A tyrosine on one of the target's helices stands out at this site, with small nonpolar residues beside it and, a little farther off, strands bearing threonines, an arginine and an aspartate. The target is a DNA-binding MarR family transcriptional regulator from Actinoplanes, and the binder was a helical minibinder of 79 residues. All structures and outcomes here reflect how a computer model saw the interface, and none was measured at the bench.

Target sequence: MSSGANPLALEKQVGYALSLASRAVVAVYRPLLTAVGLTHAQYLVMLALWQHGPMSVRRLGRLLQHDSGTLSPLLQRLEALGFVRRDRDPADQRGVTVTVTAEGYVLRSRVESIPSAVQDRLGMPVEEIEHLHAVLGDVVAVARSAASEETPR

Starting binder: QILKLVKKVQKYGDTKDDEEFVKVYEKVFENLDSLSPDEAIYLLALLIHYLSKAKGTEEGKKFIAKAKKKKKEYEKLQQ

Computed backbone of the complex, before any changes:
């Protein structure tokens, strides 16, 4: 009888592997981002705003998967650093819109090398990074669909 | 170059001076060819934001539509 497999083995749990990978990759970003005065969470906020332009706090939270308790302190700090400003959303009187300042736009050029620097430190070929990104995208889509199918018990 | 335009859009976008903002709008369009596509996309998104904050006049809606169309043209260049 085969009994070598343990379905509860920690190292075989996909959720654990994802948590480790996330923390490990963020640790690679940290020294590079500290050099420009950003945390990784702040960096992601700036990436979203540089790509899409002004957007509501609600949309930013959905995009980055942050609740308001996480996102508000990030935005407050970025505003204090002079990189963003918060205005009442013209499309939603109850909402707040986040806009990048001129100083925040200048910051964009200071981080342009970070993705390639992270790739170099990881030592992974670009093809493997692209494949990983695609697989993770599929995982997110499937997991979101499964999580939205709540069944009362 | 882009910094000066960003500052102008933000300064005059906050004021409710429609005549001054139209001048800034025209200045942005006059300079689009000197910008990279991603700079132009950002600046146009900023214009659309401040135009959407303004009163919803028919003239304002035309400015928004023109800026959105131009922004899509630049987005295709990045494909």
């Amino acid at each position: 009888m085969s009994s070598g497999a343990n379905p509860l083995a920690l190292e075989k749990q996909v959720g654990y592997a994802l948590s480790l990978a996330s923390r490990a990759v963020v640790a690679v970003y940290r020294p590079l981002l500290t050099a420009v005065g950003l945390t990784h969470a702040q960096y992601l906020v700036m990436l979203a705003l540089w790509q899409h332009g002004p957007m509501s706090v609600r949309r930013l939270g959905r995009l980055l998967q942050h609740d308001s308790g996480t996102l508000s302190p990030l935005l407050q700090r970025l505003e204090a650093l002079g990189f963003v400003r918060r205005d009442r959303d013209p499309a939603d009187q109850r909402g707040v819109t986040v806009t990048v300042t001129a100083e925040g736009y200048v910051l964009r050029s200071r981080v342009e090398s970070i993705p390639s620097a992270v790739q170099d430190r990881l030592g992974m070929p670009v093809e493997e990074i692209e494949h990983l990104h695609a697989v993770l995208g599929d995982v997110v889509a499937v997991a979101r669909s499964a999580a939205s199918e709540e069944t009362p018990r | 170059q882009i910094l000066k335009l960003v500052k102008k859009v933000q300064k005059y976008g906050d004021t409710k001076d429609d005549e001054e903002f139209v001048k800034v709008y025209e200045k942005v369009f006059e300079n689009l060819d000197s910008l990279s596509p991603d700079e132009a996309i950002y600046l146009l998104a900023l214009l659309i934001h401040y135009l959407s904050k303004a009163k919803g006049t028919e003239e304002g809606k035309k400015f928004i539509a023109k800026a959105k169309k131009k922004k899509k043209e630049y987005e295709k260049l990045q494909q």

At the outset, the binder's first helix laid I2, L3 and K7 against target Y105, V106 and A102, while its D14 formed a salt bridge with target R85. From the third helix, binder Y42 lay against target G53, V100 and Y105, and binder L46 and H49 met target P54. Binder D38 and K53 paired with target R108 and D87, respectively. Each variant was built on the best design so far, the incumbent, and compared with it. All replacements were in the binder.

E39L+L46E had a strongly negative predicted effect. Binder E39 had only grazed target Y105, and L46 had rested against target P54. With both replaced, the model could not place the binder reliably, so there were no new contacts to read. Putting a carboxylate where leucine had covered a proline ring may have been costly, but the two replacements were not separated.

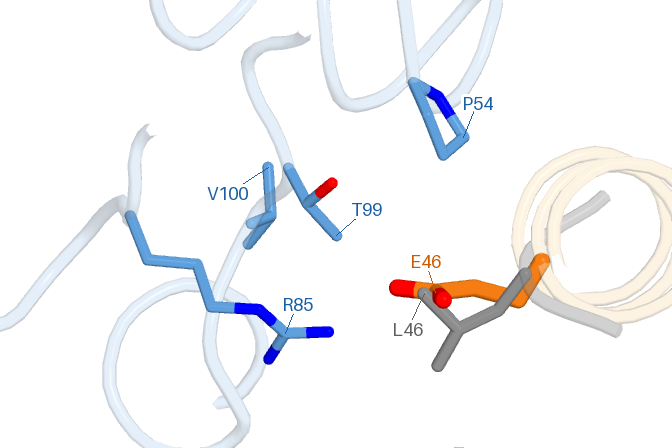
L46E is shown with target P54, R85, T99 and V100, with the old side chain in gray, the new one in orange and target residues in blue. Only one of the repeated predictions is pictured each time, with dashes for its possible hydrogen bonds; only those that persist from model to model count as bonds in the text.

Q10H gave a far better predicted binder and became the incumbent. The glutamine, in the first helix, had hydrogen-bonded to the backbone of target V100 and leaned on T101. Histidine kept the backbone bond without the T101 contact. Elsewhere, binder Y50 gained a hydrogen bond to target R85, and binder K53 left target P90. A ring with fewer rotatable bonds may present its polar group to that backbone at a lower cost in flexibility.

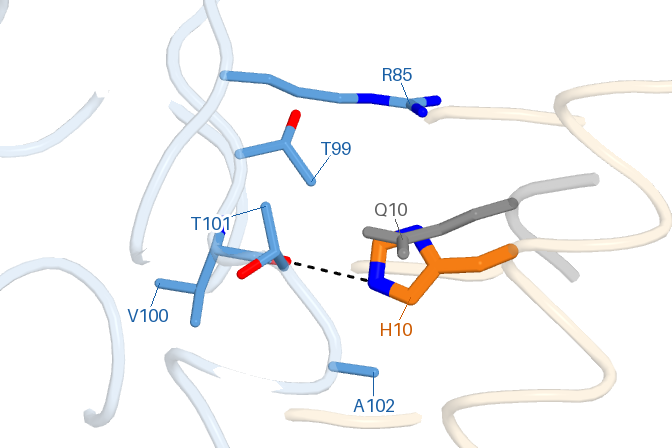
Q10H is shown beside target R85, V100, T101 and A102.

A45S was computed to be unfavorable. Like the alanine, serine at this third-helix position only brushed target H52, G53 and P54. Binder L46 lost P54, although binder V6, H10 and E39 picked up target A102, R85 and Y105, respectively. The hydroxyl may have been partly shielded from water without finding a partner.

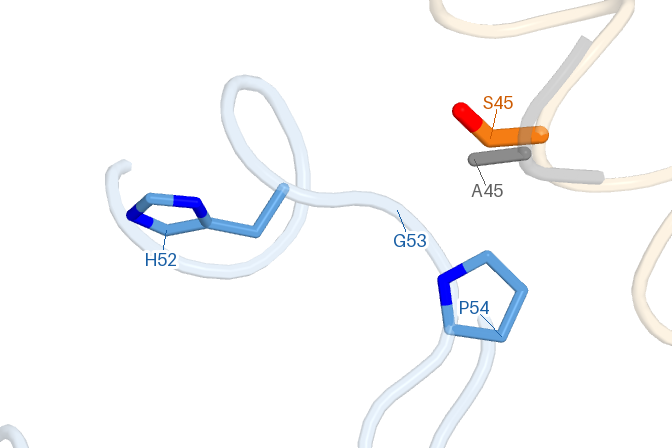
A45S is shown near target H52, G53 and P54.

With A45D, the design was predicted to bind more weakly. Aspartate engaged the same target patch no more closely than alanine had. Binder Y42 came away from target W50 and G53, and binder L46 shifted from target P54 to T99. An unpaired charge here plausibly disturbed the seating of the third helix.

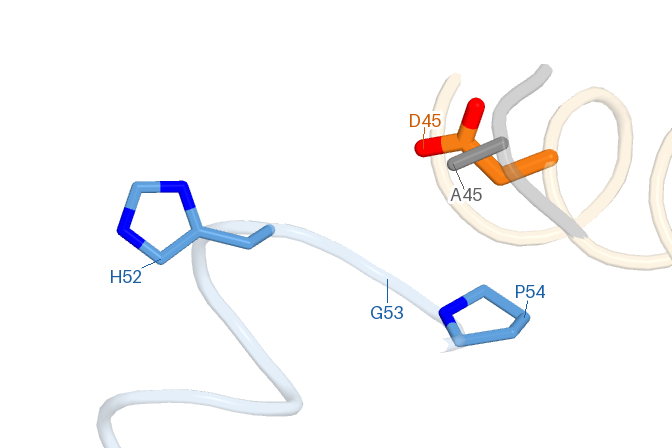
A45D is shown near target H52, G53 and P54.

V6Q was predicted to be very harmful. In the incumbent, this first-helix valine sat against target Y105. Glutamine gave that up and hydrogen-bonded to the backbone of target V100 and T101. The new bonds apparently could not repay the loss of a compact nonpolar contact, perhaps because an amide entering the interface must first give up its bonds to water.

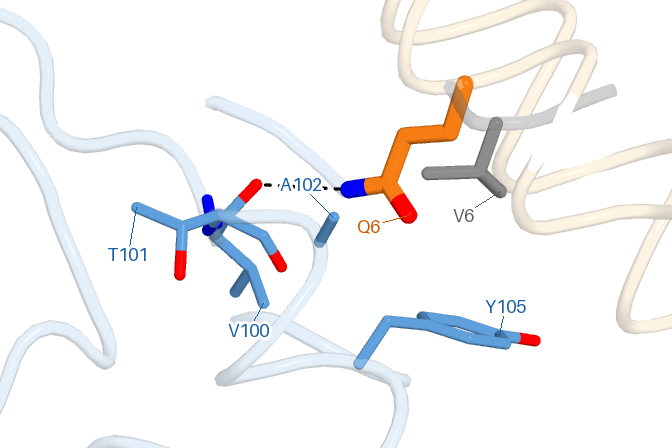
V6Q is shown with target V100, T101, A102 and Y105.

Y42E produced a much poorer predicted binder. The tyrosine had spanned target W50, G53 and Y105, and with glutamate in its place the model found no dependable arrangement of the complex. The likely problem was swapping a broad ring for a charge in largely nonpolar surroundings.

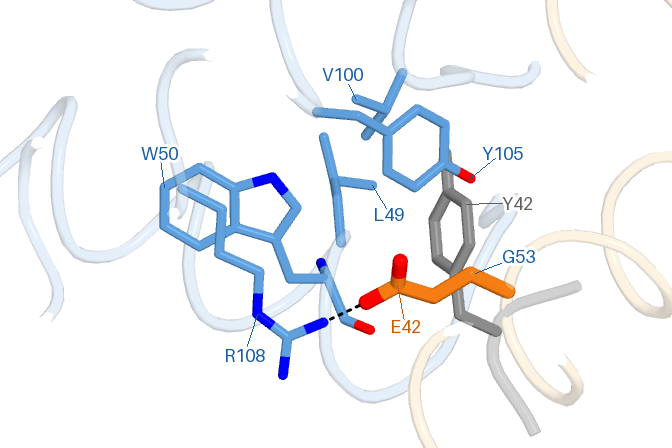
Y42E is shown among target L49, W50, G53, V100, Y105 and R108.

K7R+A45L was predicted to be harmless but no improvement, and the incumbent stayed. Arginine kept the lysine's contact with target A102 and added a salt bridge to target E103. Leucine reached target H52 and G53, which alanine had hardly touched. However, binder Y42 lost G53 and binder H49 lost target T97, so gains and losses may have canceled. Position 45 seemed to have room for a larger nonpolar group, at least in this pairing.

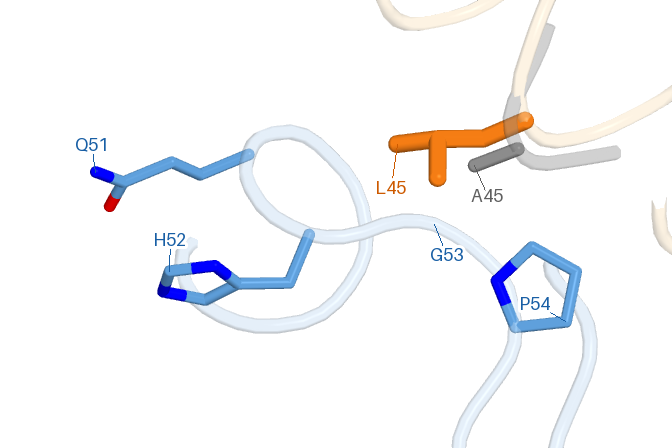
A45L is shown beside target Q51, H52, G53 and P54.

The predicted effect of Y42L was strongly negative. Leucine held on to target Y105 but did not reach target W50 or G53 as tyrosine had, and binder Y50 lost its bond to target R85. Being hydrophobic was apparently not enough at this position, since a shorter, branched side chain could not cover the same surface.

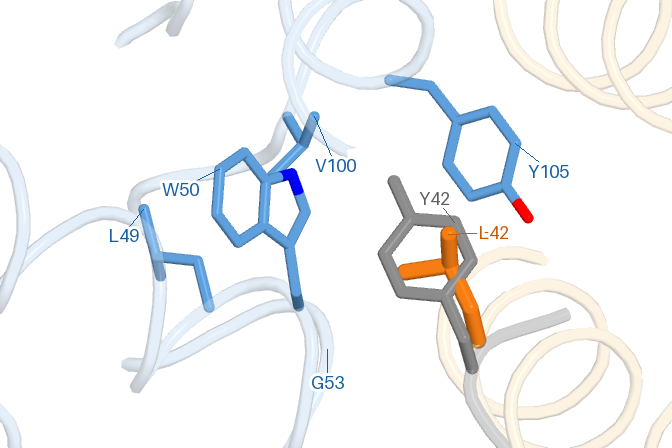
Y42L is shown among target L49, W50, G53, V100 and Y105.

K62A was computed to be favorable and joined Q10H in the incumbent. Neither lysine nor alanine at this fourth-helix position made lasting contact with the target, so the contacts did not explain the gain. Alanine's preference for helices might have helped the binder's own fold.

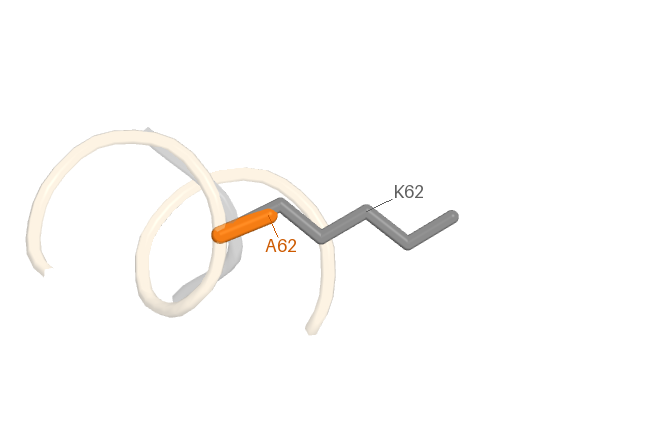
K62A is shown with no target residue close enough to draw.

Y42F+H49Y was predicted to bind far more weakly. Phenylalanine kept target Y105 but traded target W50 and G53 for V100. At binder position 49, histidine had lain against target P54 and T97 and hydrogen-bonded to T99, whereas tyrosine touched the same residues without that bond. Binder K53 also moved away from target R85 and lost its salt bridge to D87. This variant alone could not divide the blame between the replacements.

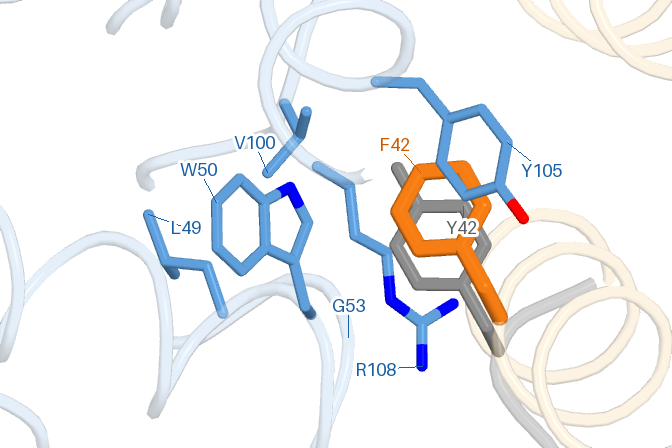
Y42F is shown among target L49, W50, G53, V100, Y105 and R108.

V6I+A45S had a negative predicted effect. Isoleucine extended the valine's contact with target Y105 to include A102, while serine stayed at the fringe of target H52, G53 and P54. Binder Y42 gained a hydrogen bond to the target V100 backbone but left W50, and binder L46 and H49 lost their holds on target P54 and T99, respectively. A45S had already fared poorly alone, so the isoleucine's share was unclear.

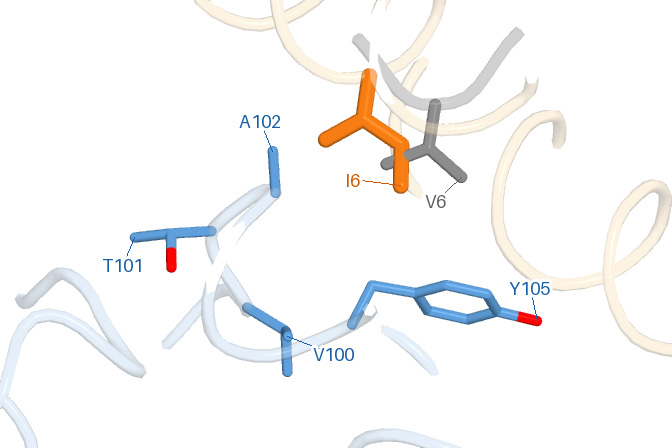
V6I is shown with target V100, T101, A102 and Y105.

Y42F by itself was a poorer predicted binder than the incumbent. The ring again lay against target V100 and Y105 and away from W50 and G53. Binder V6 moved from target Y105 to A102, and binder H49 lost its bond to target T99. Since only a hydroxyl had been removed, that group may help position the ring. The setback was smaller than with leucine or glutamate, suggesting that the ring itself also mattered. It was also smaller than for Y42F+H49Y, so H49Y had not helped in that pairing.

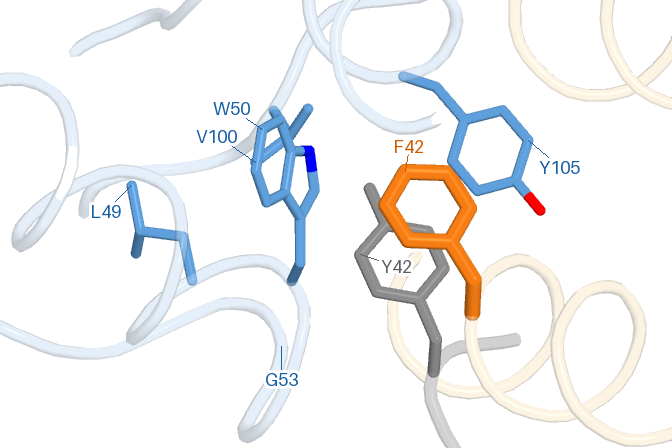
Y42F is shown among target L49, W50, G53, V100 and Y105.

I64K was computed to be neutral and was not kept. Both isoleucine and lysine at this fourth-helix position stayed clear of the target, which fit the lack of an effect.

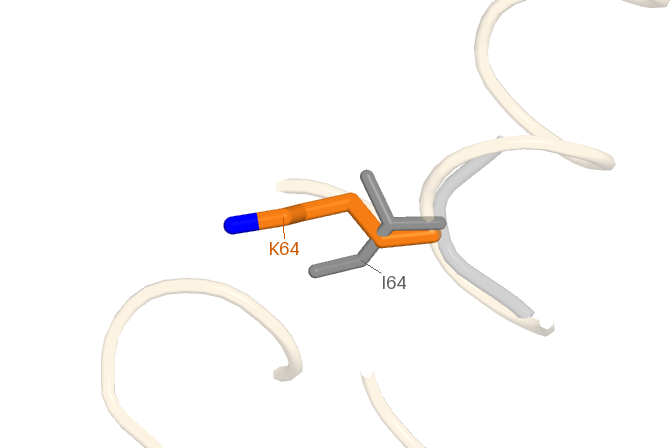
I64K is shown with no target residue within drawing range.

E30S+Y42F was predicted to be harmful. Binder position 30, in the second helix, had no persistent target contact before or after. Phenylalanine repeated its shift from target W50 and G53 toward V100, and binder L46 lost target P54. The outcome resembled that of Y42F alone, with no sign that serine offset it.

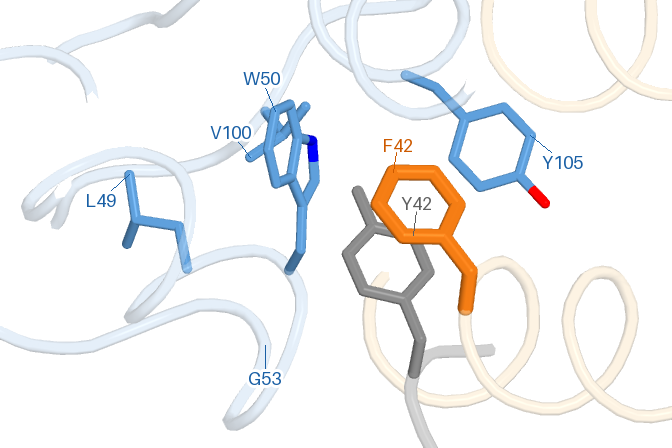
Y42F is shown with target L49, W50, G53, V100 and Y105.

For E20L, the predicted effect was negative. This second-helix position lay off the interface with either side chain. Binder H49 nevertheless lost its hydrogen bond to target T99, and binder K53 drew away from the like charge of target R85. Any effect was presumably indirect, and the contacts offered no clear cause.

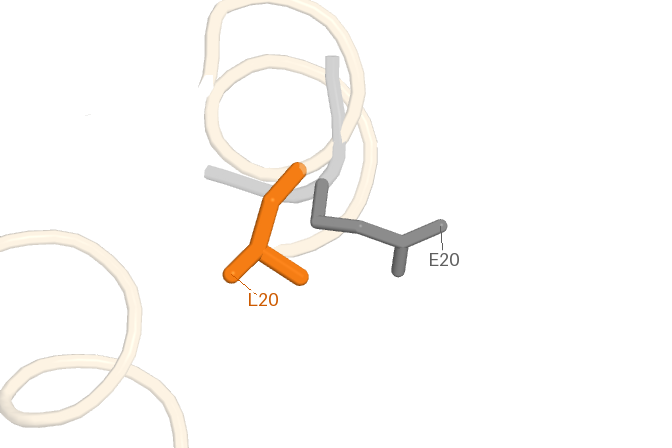
E20L is shown with no target residue near enough to include.

A45S, now on the incumbent carrying K62A, again gave a poorer predicted binder. Serine skimmed target H52, G53 and P54 just as alanine did, and no other contact changed. The penalty therefore did not depend on the rearrangements seen earlier, leaving an unsatisfied hydroxyl as a plausible explanation.

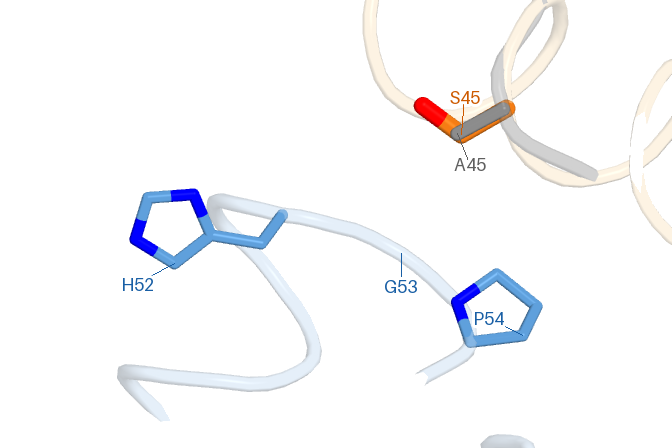
A45S is shown beside target H52, G53 and P54.

V6I alone was computed to be unfavorable. Isoleucine touched target A102 as well as Y105, and binder Y42 settled against target V100 and bonded to its backbone. In exchange, Y42 lost target W50, binder L46 lost target P54, and binder H49 lost its bond to target T99. One extra carbon on the first helix may have been enough to shift the third.

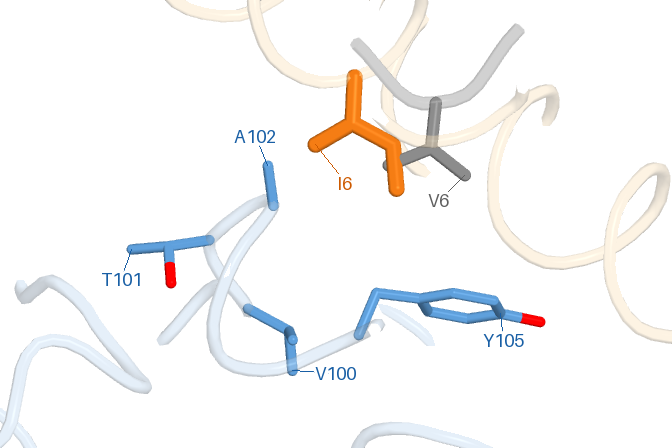
V6I is shown beside target V100, T101, A102 and Y105.

The V6I+Y74F variant was predicted to bind more weakly. Binder position 74, in the fourth helix, made no regular target contact as tyrosine or phenylalanine. Isoleucine again spanned target A102 and Y105, with the same losses at target W50, P54 and T99. V6I alone seemed sufficient to account for the result.

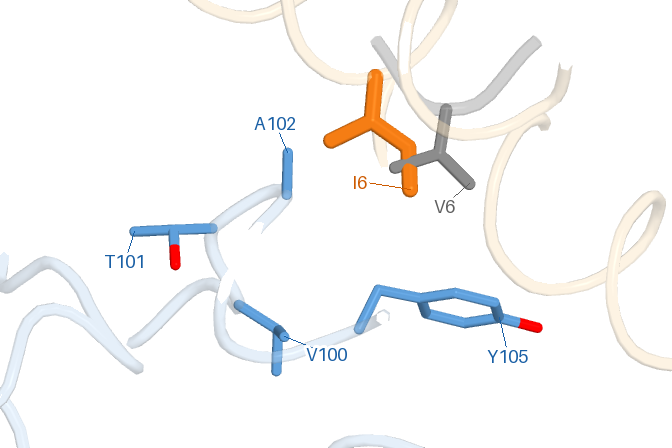
V6I is shown near target V100, T101, A102 and Y105.

L3A+H49Y was predicted to be helpful and became the incumbent. Leucine had rested on target V106, whereas alanine only grazed V106 and A102. Tyrosine lay across target P54, T97 and T99 and replaced the histidine's bond to T99 with one to D87, a good acceptor for its hydroxyl. Binder H10 gained a bond to target R85 as binder Y50 lost its own, and binder V6 moved from target Y105 to A102. The D87 bond had been absent in Y42F+H49Y, so the value of tyrosine at 49 may depend on its surroundings. Neither replacement was tried alone, and the credit belonged to the pair.

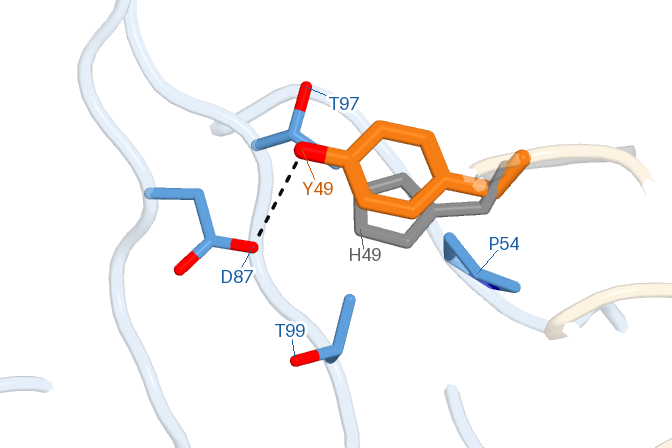
H49Y is shown with target P54, D87, T97 and T99.

The best design overall carried L3A+Q10H+H49Y+K62A. It was a far better predicted binder than the start, and its interface was modelled with confidence.

Final binder: QIAKLVKKVHKYGDTKDDEEFVKVYEKVFENLDSLSPDEAIYLLALLIYYLSKAKGTEEGKAFIAKAKKKKKEYEKLQQ

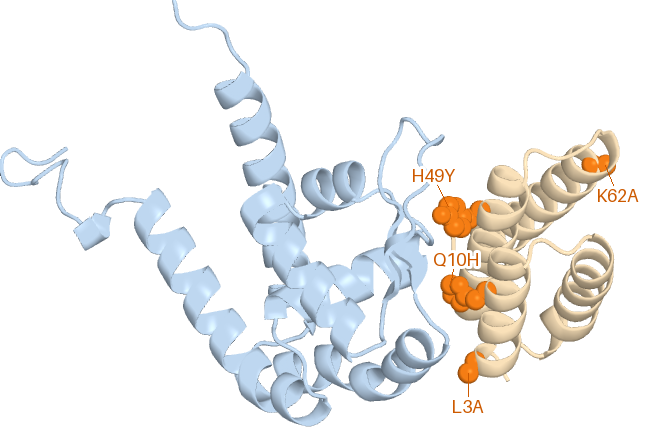
The whole final complex is shown with the target in pale blue, the binder in pale orange and the side chains that differ from the start as orange spheres.

Against this target, the predictions favored an interface carried by the binder's first and third helices. Position 42 wanted tyrosine, which in the final design lay against target G53, V100 and Y105 and bonded to the V100 backbone. Position 10 did best with histidine, within hydrogen-bonding reach of that backbone and target R85. Position 6 preferred a compact valine beside target A102 and Y105. Tyrosine at 49, reaching over target P54 and the strand threonines to D87, was favored together with alanine at 3. Binder D14 and D38 paired with target R85 and R108, and binder I2 and L46 met target Y105 and T99, though none of these was tested in isolation.

The predictions argued against phenylalanine, leucine or glutamate at binder position 42, glutamine or isoleucine at 6, serine or aspartate at 45, and the E39L+L46E pair. Away from the interface, they favored alanine at 62 and disfavored leucine at 20, for reasons the contacts did not reveal. Added contacts often came with a poorer predicted binder, so a new one was worth judging by what it displaced along the rest of the two helices.